Q: A binder has to pay for stripping water from the surface it covers. What chemistry does it face on the antibiotic biosynthesis monooxygenase from an Acidobacteriota bacterium?

Target: MIARVWTARARPDGADAYAAHFNDHVLPALEAVDGYQGATLLRRARGESTELVVISWWISEEAIRGFAGDDFERAVVADEARRVLTSFDDTVRHYEVCGRSRLLVAGR

Starting 90-residue minibinder: GKEEAKKELEEFIKKLKKDPGDEREKLKDLINYLENLEEEFDELFGKPREKIKEVIEELDKAKNKIGKYAKYRIGFLYLIYVIKKALESQ

The predicted pose of the binder on its target:
């Protein structure tokens, strides 16, 4: 299993807008993708800036290539997301999952 | 529903046609497929379940061709989601 991790920043209202976009468009879109295992959006507010972290889990690199293409380490951000972010990482980091505990999630 | 899915389909086709890059040849087959789907969209809701499955499978196959265009892939996957929900609620 591979964790796909991407980081961005937004103003507080932009972080709220990104969370709505994530929950209303991104999560439903991912449900149909082969090899997708789940995703989460994390945030950390610090004054006028909020850090956003998107984590998604995949059964394999092959599944990630099917979703993101061969250049899957390069971040390509939808226009809708760009409009609400102040900055974002140009790359997406990929980590082999070597251990995990059970997580509490809705609809488990 | 049906009306929301049709609107999403129309808007997505316009987005693809408005922003053709150097890779627009990769999108030609998808655009043509989606335009044909749009033209027949209302009639699709009266088709047998097996035909609806075929359309869903064709959409899934086509999404593999759009995966290289990361800025469109979430939008396309969302379109598939909305269409599938509309077809399942008939």
């Amino acid at each position: 299993m591979i964790a796909r991790v991407w980081t961005a920043r937004a103003r507080p209202d932009g972080a709220d807008a990104y969370a709505a976009h994530f929950n209303d468009h991104v999560l439903p879109a991912l449900e149909a993708v082969d090899g997708y295992q789940g995703a989460t959006l994390l945030r950390r507010a610090r004054g006028e800036s909020t850090e956003l972290v998107v984590i998604s889990w995949w059964i394999s690199e092959e599944a990630i290539r099917g979703f993101a293409g061969d250049d899957f380490e390069r971040a390509v951000v939808a226009d809708e997301a760009r409009r609400v972010l102040t900055s974002f990482d140009d790359t997406v980091r990929h980590y082999e999952v070597c251990g995990r505990s059970r997580l509490l999630v809705a609809g488990r | 529903g049906k009306e929301e899915a049709k609107k999403e389909l129309e808007e997505f086709i316009k987005k693809l046609k408005k922003d053709p890059g150097d890779e627009r040849e990769k999108l030609k087959d998808l655009i043509n497929y989606l335009e044909n789907l749009e033209e027949e969209f209302d009639e699709l809701f009266g088709k047998p379940r097996e035909k609806i499955k075929e359309v869903i499978e064709e959409l899934d196959k086509a999404k593999n061709k759009i995966g290289k265009y990361a800025k469109y892939r979430i939008g396309f996957l969302y379109l598939i989601y909305v269409i599938k929900k509309a077809l399942e609620s008939q």

A: The site's helices and loops mix nonpolar side chains, charges and exposed backbone. The binder's fourth helix lies against target residues including Val26, Ala29, Val33, Phe67 and Val76. All structures and binding outcomes here are computed, not measured.

Q: Is mutating binder lysine 68 to glutamate, alanine 70 to histidine and lysine 71 to asparagine an upgrade?

A: Yes, a predicted upgrade, and it becomes the parent sequence. Unlike the lysine, loop residue Glu68 hydrogen-bonds to the backbone of target Asp70 and Asp71, despite the nearby like charge. On helix 4, position 70 trades target Val76 for Arg74 and a bond to Ala68's backbone, while Asn71 bonds to target Arg82. No mutation earns the credit alone.

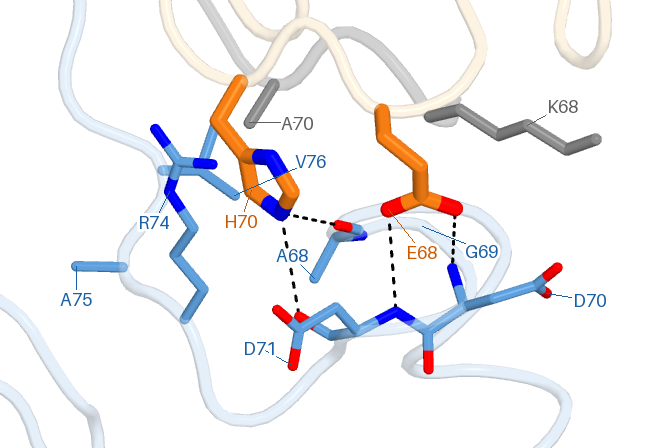
Alanine 70 to histidine and lysine 68 to glutamate near target Ala68 and Asp70, with old side chains gray, new ones orange and target residues blue. Throughout, dashed lines are the polar contacts of just the one model drawn; the text follows the consensus of the predictions, so the two can differ.

Q: How would you categorise glutamate 68 to aspartate with leucine 77 to glutamine?

A: Strongly affinity-reducing, by prediction, with no reliable pose. Binder Leu77 touches target Ala29, Val33 and Phe67, a nonpolar patch that probably suits an amide poorly. Aspartate may also lack glutamate's reach.

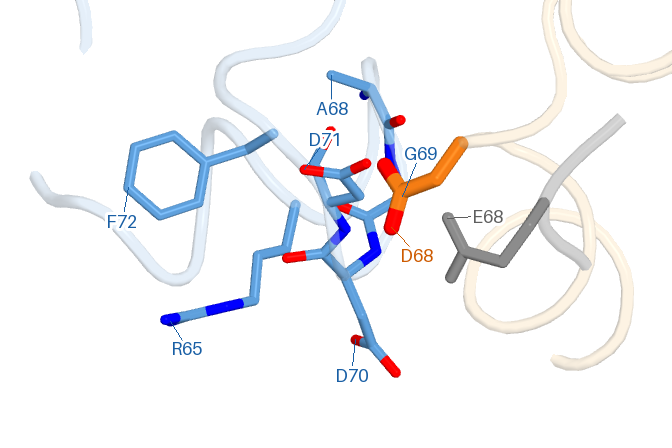
Glutamate 68 to aspartate, overlaid on the earlier pose near target Asp70 and Asp71.

Q: Does arginine 73 to methionine with leucine 77 to isoleucine favour binding or disfavour it?

A: It is predicted to disfavour it heavily, leaving the binder's placement uncertain. Methionine cannot reproduce binder Arg73's hydrogen bonds to the backbone of target Gly66 and Phe67, and isoleucine's branching may fit poorly.

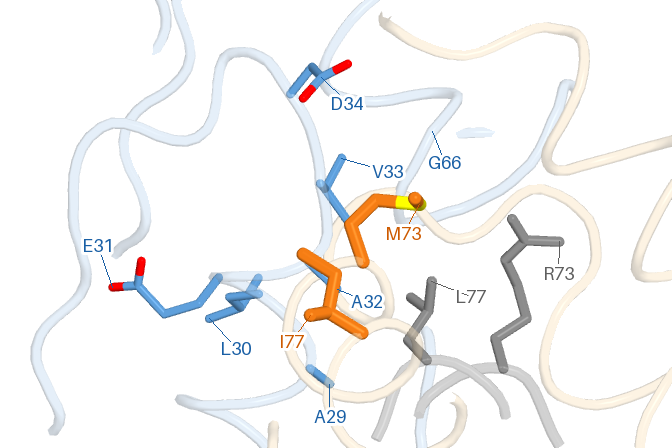
Arginine 73 to methionine and leucine 77 to isoleucine, overlaid on the earlier pose near target Val33 and Gly66.

Q: Does glutamate 68 to leucine with histidine 70 to arginine gain or lose affinity?

A: It loses much predicted affinity, and no dependable complex emerges. Both original side chains bond to target backbone, which leucine cannot do and arginine may be too long to manage.

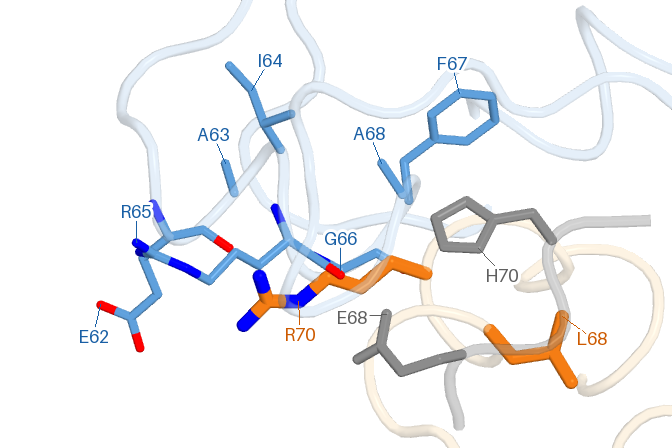
Histidine 70 to arginine and glutamate 68 to leucine, overlaid on the earlier pose near target Arg65 and Ala68.

Q: With asparagine 71 to arginine and arginine 73 to lysine, is binding poorer or stronger?

A: Far poorer, as modelled, with no settled pose. Binder Arg71 might repel target Arg82, the asparagine's partner, while lysine offers fewer hydrogen bonds than arginine.

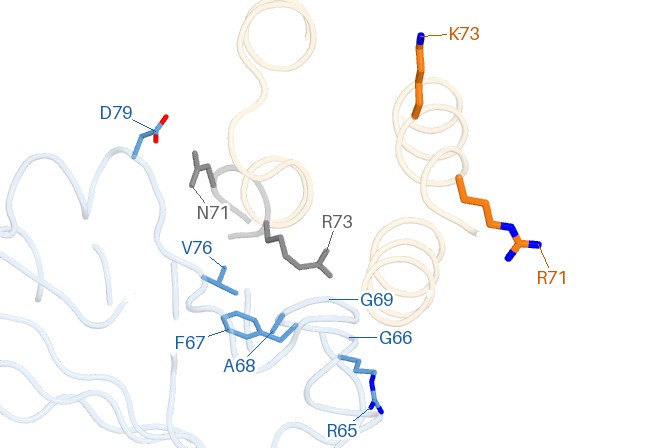
Arginine 73 to lysine and asparagine 71 to arginine, overlaid on the earlier pose near target Gly66 and Asp79.

Q: Do tyrosine 78 to leucine and tyrosine 81 to phenylalanine make a better or worse binder?

A: A much worse predicted binder, with uncertain geometry. On helix 4, Tyr78 covers target His25 and Pro28, and binder Tyr81 covers target Pro28 and Glu31. The lost ring or either hydroxyl could matter.

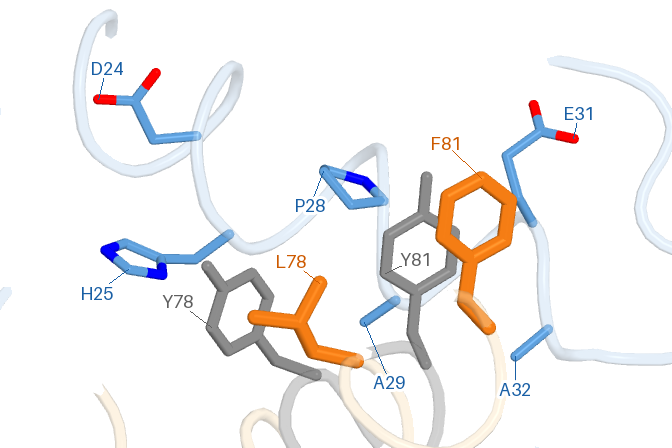
Tyrosine 81 to phenylalanine and tyrosine 78 to leucine near target His25 and Pro28.

Q: Is combining histidine 70 to tyrosine, asparagine 71 to glutamine, isoleucine 74 to tyrosine and leucine 77 to methionine an upgrade?

A: No, a large predicted downgrade, without a trustworthy pose. Binder Ile74 nestles against target Val26, Phe67 and Val76, where tyrosine may be too bulky or polar.

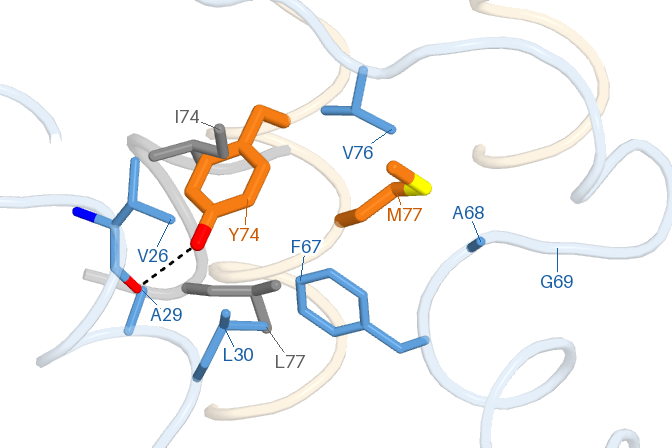
Isoleucine 74 to tyrosine and leucine 77 to methionine near target Val26 and Phe67.

Q: How would you categorise glutamate 68 to arginine alone?

A: Affinity-reducing, as computed. Arginine might seem to complement target Asp70, but it makes no lasting contact. Glutamate's bonds go to backbone, suggesting that accepting hydrogen bonds matters more here than pairing charges.

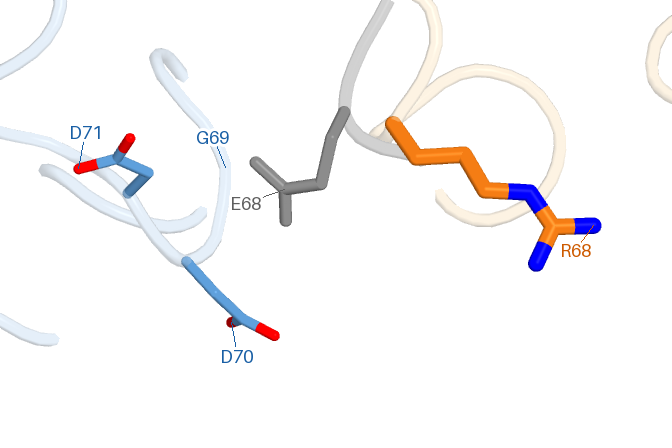
Glutamate 68 to arginine near target Asp70 and Asp71.

Q: Do lysine 63 to leucine, glutamate 68 to serine, isoleucine 74 to aspartate and leucine 77 to tryptophan favour binding?

A: They strongly disfavour predicted binding, and the pose is unresolved. Leucine cannot keep binder Lys63's bond to target Ala32's backbone, and aspartate would put a charge against nonpolar surface, probably at considerable cost.

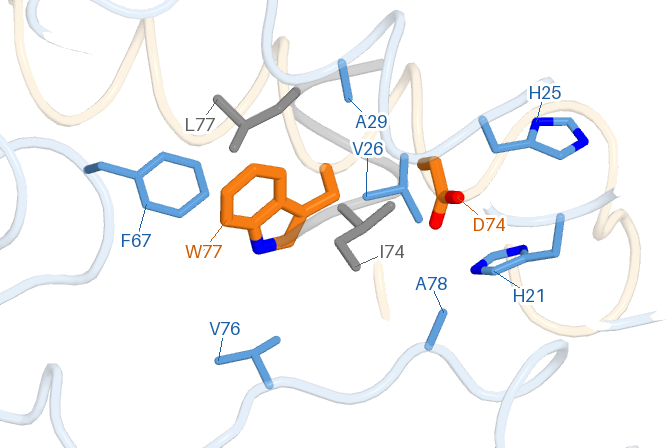
Isoleucine 74 to aspartate and leucine 77 to tryptophan near target Val26 and Phe67.

Q: Does a candidate with lysine 15 to asparagine, glutamate 68 to lysine, asparagine 71 to aspartate and isoleucine 74 to leucine gain or lose affinity?

A: It loses predicted affinity. Binder positions 68 and 71 forfeit their hydrogen bonds, and Leu74 keeps target Val26 and Val76 but misses Phe67. Position 15 has no stable contact either way.

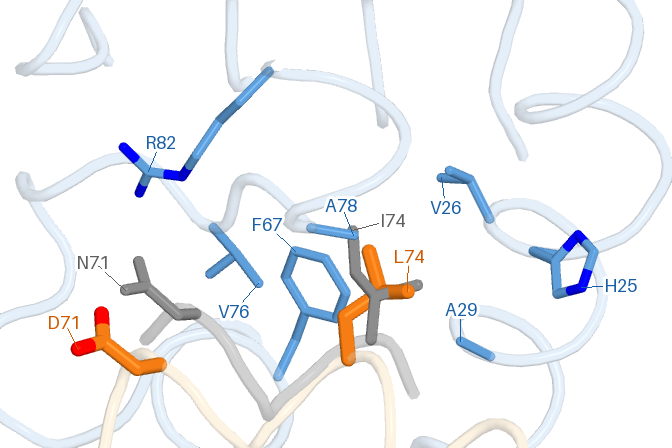
Isoleucine 74 to leucine and asparagine 71 to aspartate near target Phe67 and Arg82.

Q: With leucine 77 to phenylalanine, is binding poorer or stronger?

A: Stronger, as modelled, and this becomes the parent sequence. The ring keeps target Ala29, Val33 and Phe67 and adds Ala32, probably covering the patch more fully. The pose also shifts: binder Lys17 bonds to target Ala32 and Asp34, and binder His70 meets target Asp79, while binder Lys63 and Glu68 disengage.

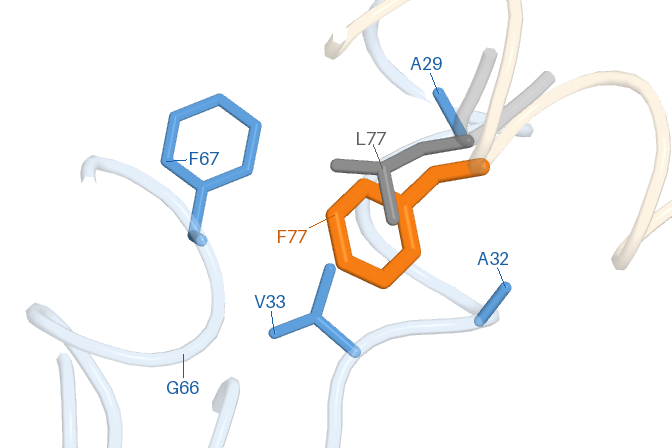
Leucine 77 to phenylalanine near target Ala29, Ala32, Val33 and Phe67.

Q: Do glutamate 68 to leucine, tyrosine 69 to arginine, asparagine 71 to leucine and phenylalanine 77 to valine make a better or worse binder?

A: A far worse one, by prediction, with no convincing pose. Valine is probably too small for the ring's patch, though binder Asn71's contact with target Val76 may count too.

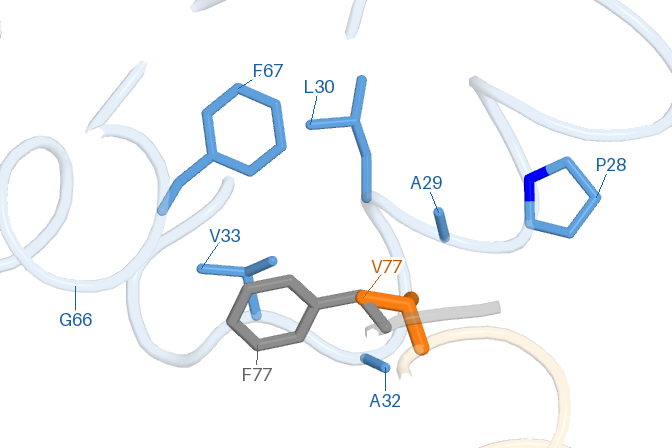
Phenylalanine 77 to valine, overlaid on the earlier pose near target Ala32 and Phe67.

Q: Is combining lysine 17 to arginine, histidine 70 to alanine, tyrosine 78 to phenylalanine and lysine 84 to arginine an upgrade?

A: No, a steep predicted downgrade, with placement unclear. Alanine probably cannot reach target Asp79, and binder position 78, beside target His25 and Pro28, loses its hydroxyl. The contacts single out no cause.

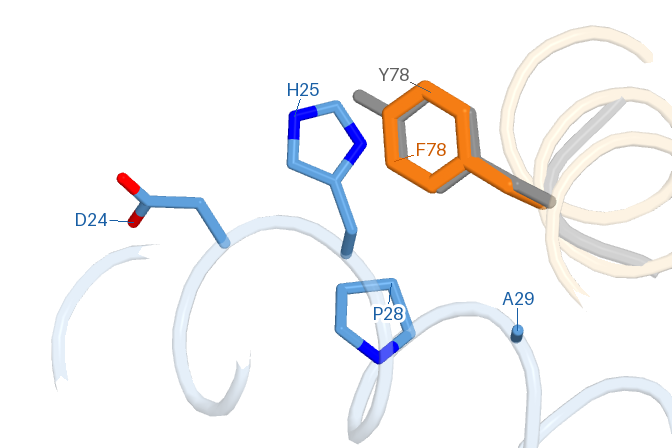
Tyrosine 78 to phenylalanine near target His25 and Pro28.

Q: How would you categorise phenylalanine 41 to leucine with lysine 63 to arginine?

A: Affinity-enhancing, as computed, and both carry forward. On helix 3, Arg63 bonds to target Gly66's backbone, where lysine has no steady partner. Binder Lys15 gains a salt bridge with target Glu80, binder Lys17 loses its bonds, and binder His70 trades target Asp79 for Arg74. Position 41 makes no lasting contact but could act indirectly.

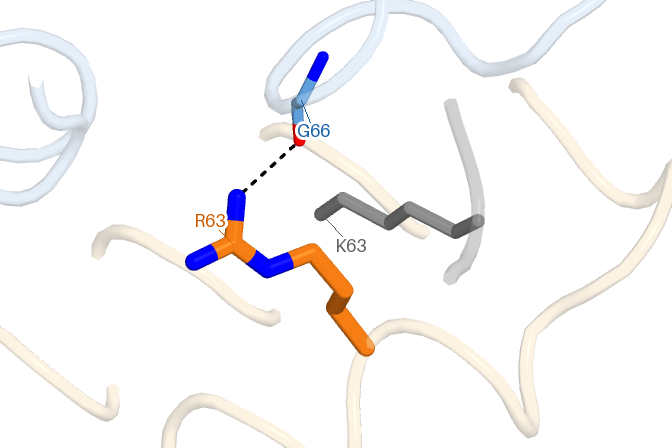
Lysine 63 to arginine near target Gly66, with the old binder overlaid on the new pose.

Q: Does a candidate with glutamate 4 to lysine, lysine 18 to asparagine, glutamate 43 to aspartate and asparagine 71 to glutamine gain or lose affinity?

A: It gains predicted affinity and becomes the parent sequence, though the contacts do not explain why. The first three positions stay off the target, Gln71 rests against target Asp79 instead of hydrogen-bonding, and binder Ile74 loses target Ala78.

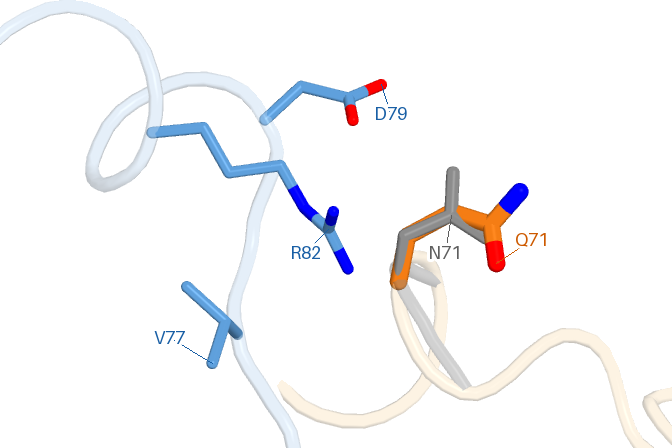
Asparagine 71 to glutamine near target Asp79 and Arg82.

Q: Do histidine 70 to leucine, glutamine 71 to leucine and isoleucine 80 to lysine favour binding?

A: They are predicted to disfavour it sharply, giving no reliable pose. Leucine cannot make binder His70's current bond to target Ala68's backbone, and lysine brings charge where binder Ile80 touches target Ala32.

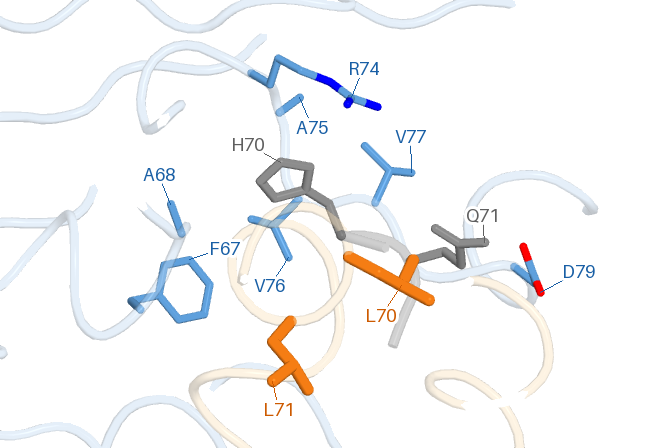
Histidine 70 to leucine and glutamine 71 to leucine, overlaid on the earlier pose near target Ala68 and Asp79.

Q: With arginine 63 to lysine, histidine 70 to asparagine, isoleucine 74 to phenylalanine and phenylalanine 77 to leucine, is binding poorer or stronger?

A: Far poorer, as modelled. Binder Lys63 and Asn70 still bond to target backbone, and Phe74 adds target Leu30. However, binder positions 77 and 80 lose target Ala32 and binder Tyr81 loses target Glu31, suggesting a less snug helix.

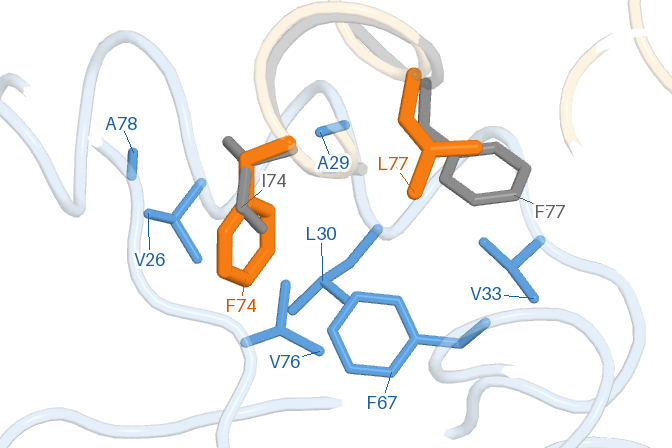
Isoleucine 74 to phenylalanine and phenylalanine 77 to leucine near target Leu30 and Phe67.

Q: Which design comes out best?

A: The candidate that introduces Lys4, Asn18, Asp43 and Gln71, while inheriting Leu41, Arg63, Glu68, His70 and Phe77. It has a confidently modelled interface and is predicted to bind far better than the start.

Final sequence: GKEKAKKELEEFIKKLKNDPGDEREKLKDLINYLENLEEELDDLFGKPREKIKEVIEELDKARNKIGEYHQYRIGFFYLIYVIKKALESQ

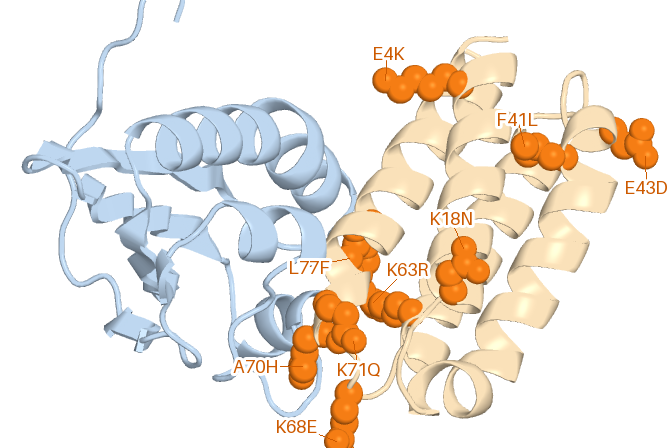
The final complex, with the target pale blue, the binder pale orange and side chains that differ from the start as orange spheres.

Q: What does this target want from a binder?

A: The predictions favour a nonpolar face on helix 4: Ile74 against target Val26, Phe67 and Val76, and Phe77, the only gain isolated to one mutation, against target Ala29, Ala32, Val33 and Phe67. Binder Tyr78, Ile80 and Tyr81 extend that face.

Around it, they favour hydrogen bonds to target backbone from binder Arg63, His70 and Arg73, with binder Lys15 pairing with target Glu80. Binder Glu68 outperforms arginine in the earlier pose but lies outside the final interface.

They disfavour polar or charged residues on the nonpolar face, a smaller residue at binder position 77, and replacing binder His70, Arg73 or the interface tyrosines, although most of these warnings rest on combined mutations.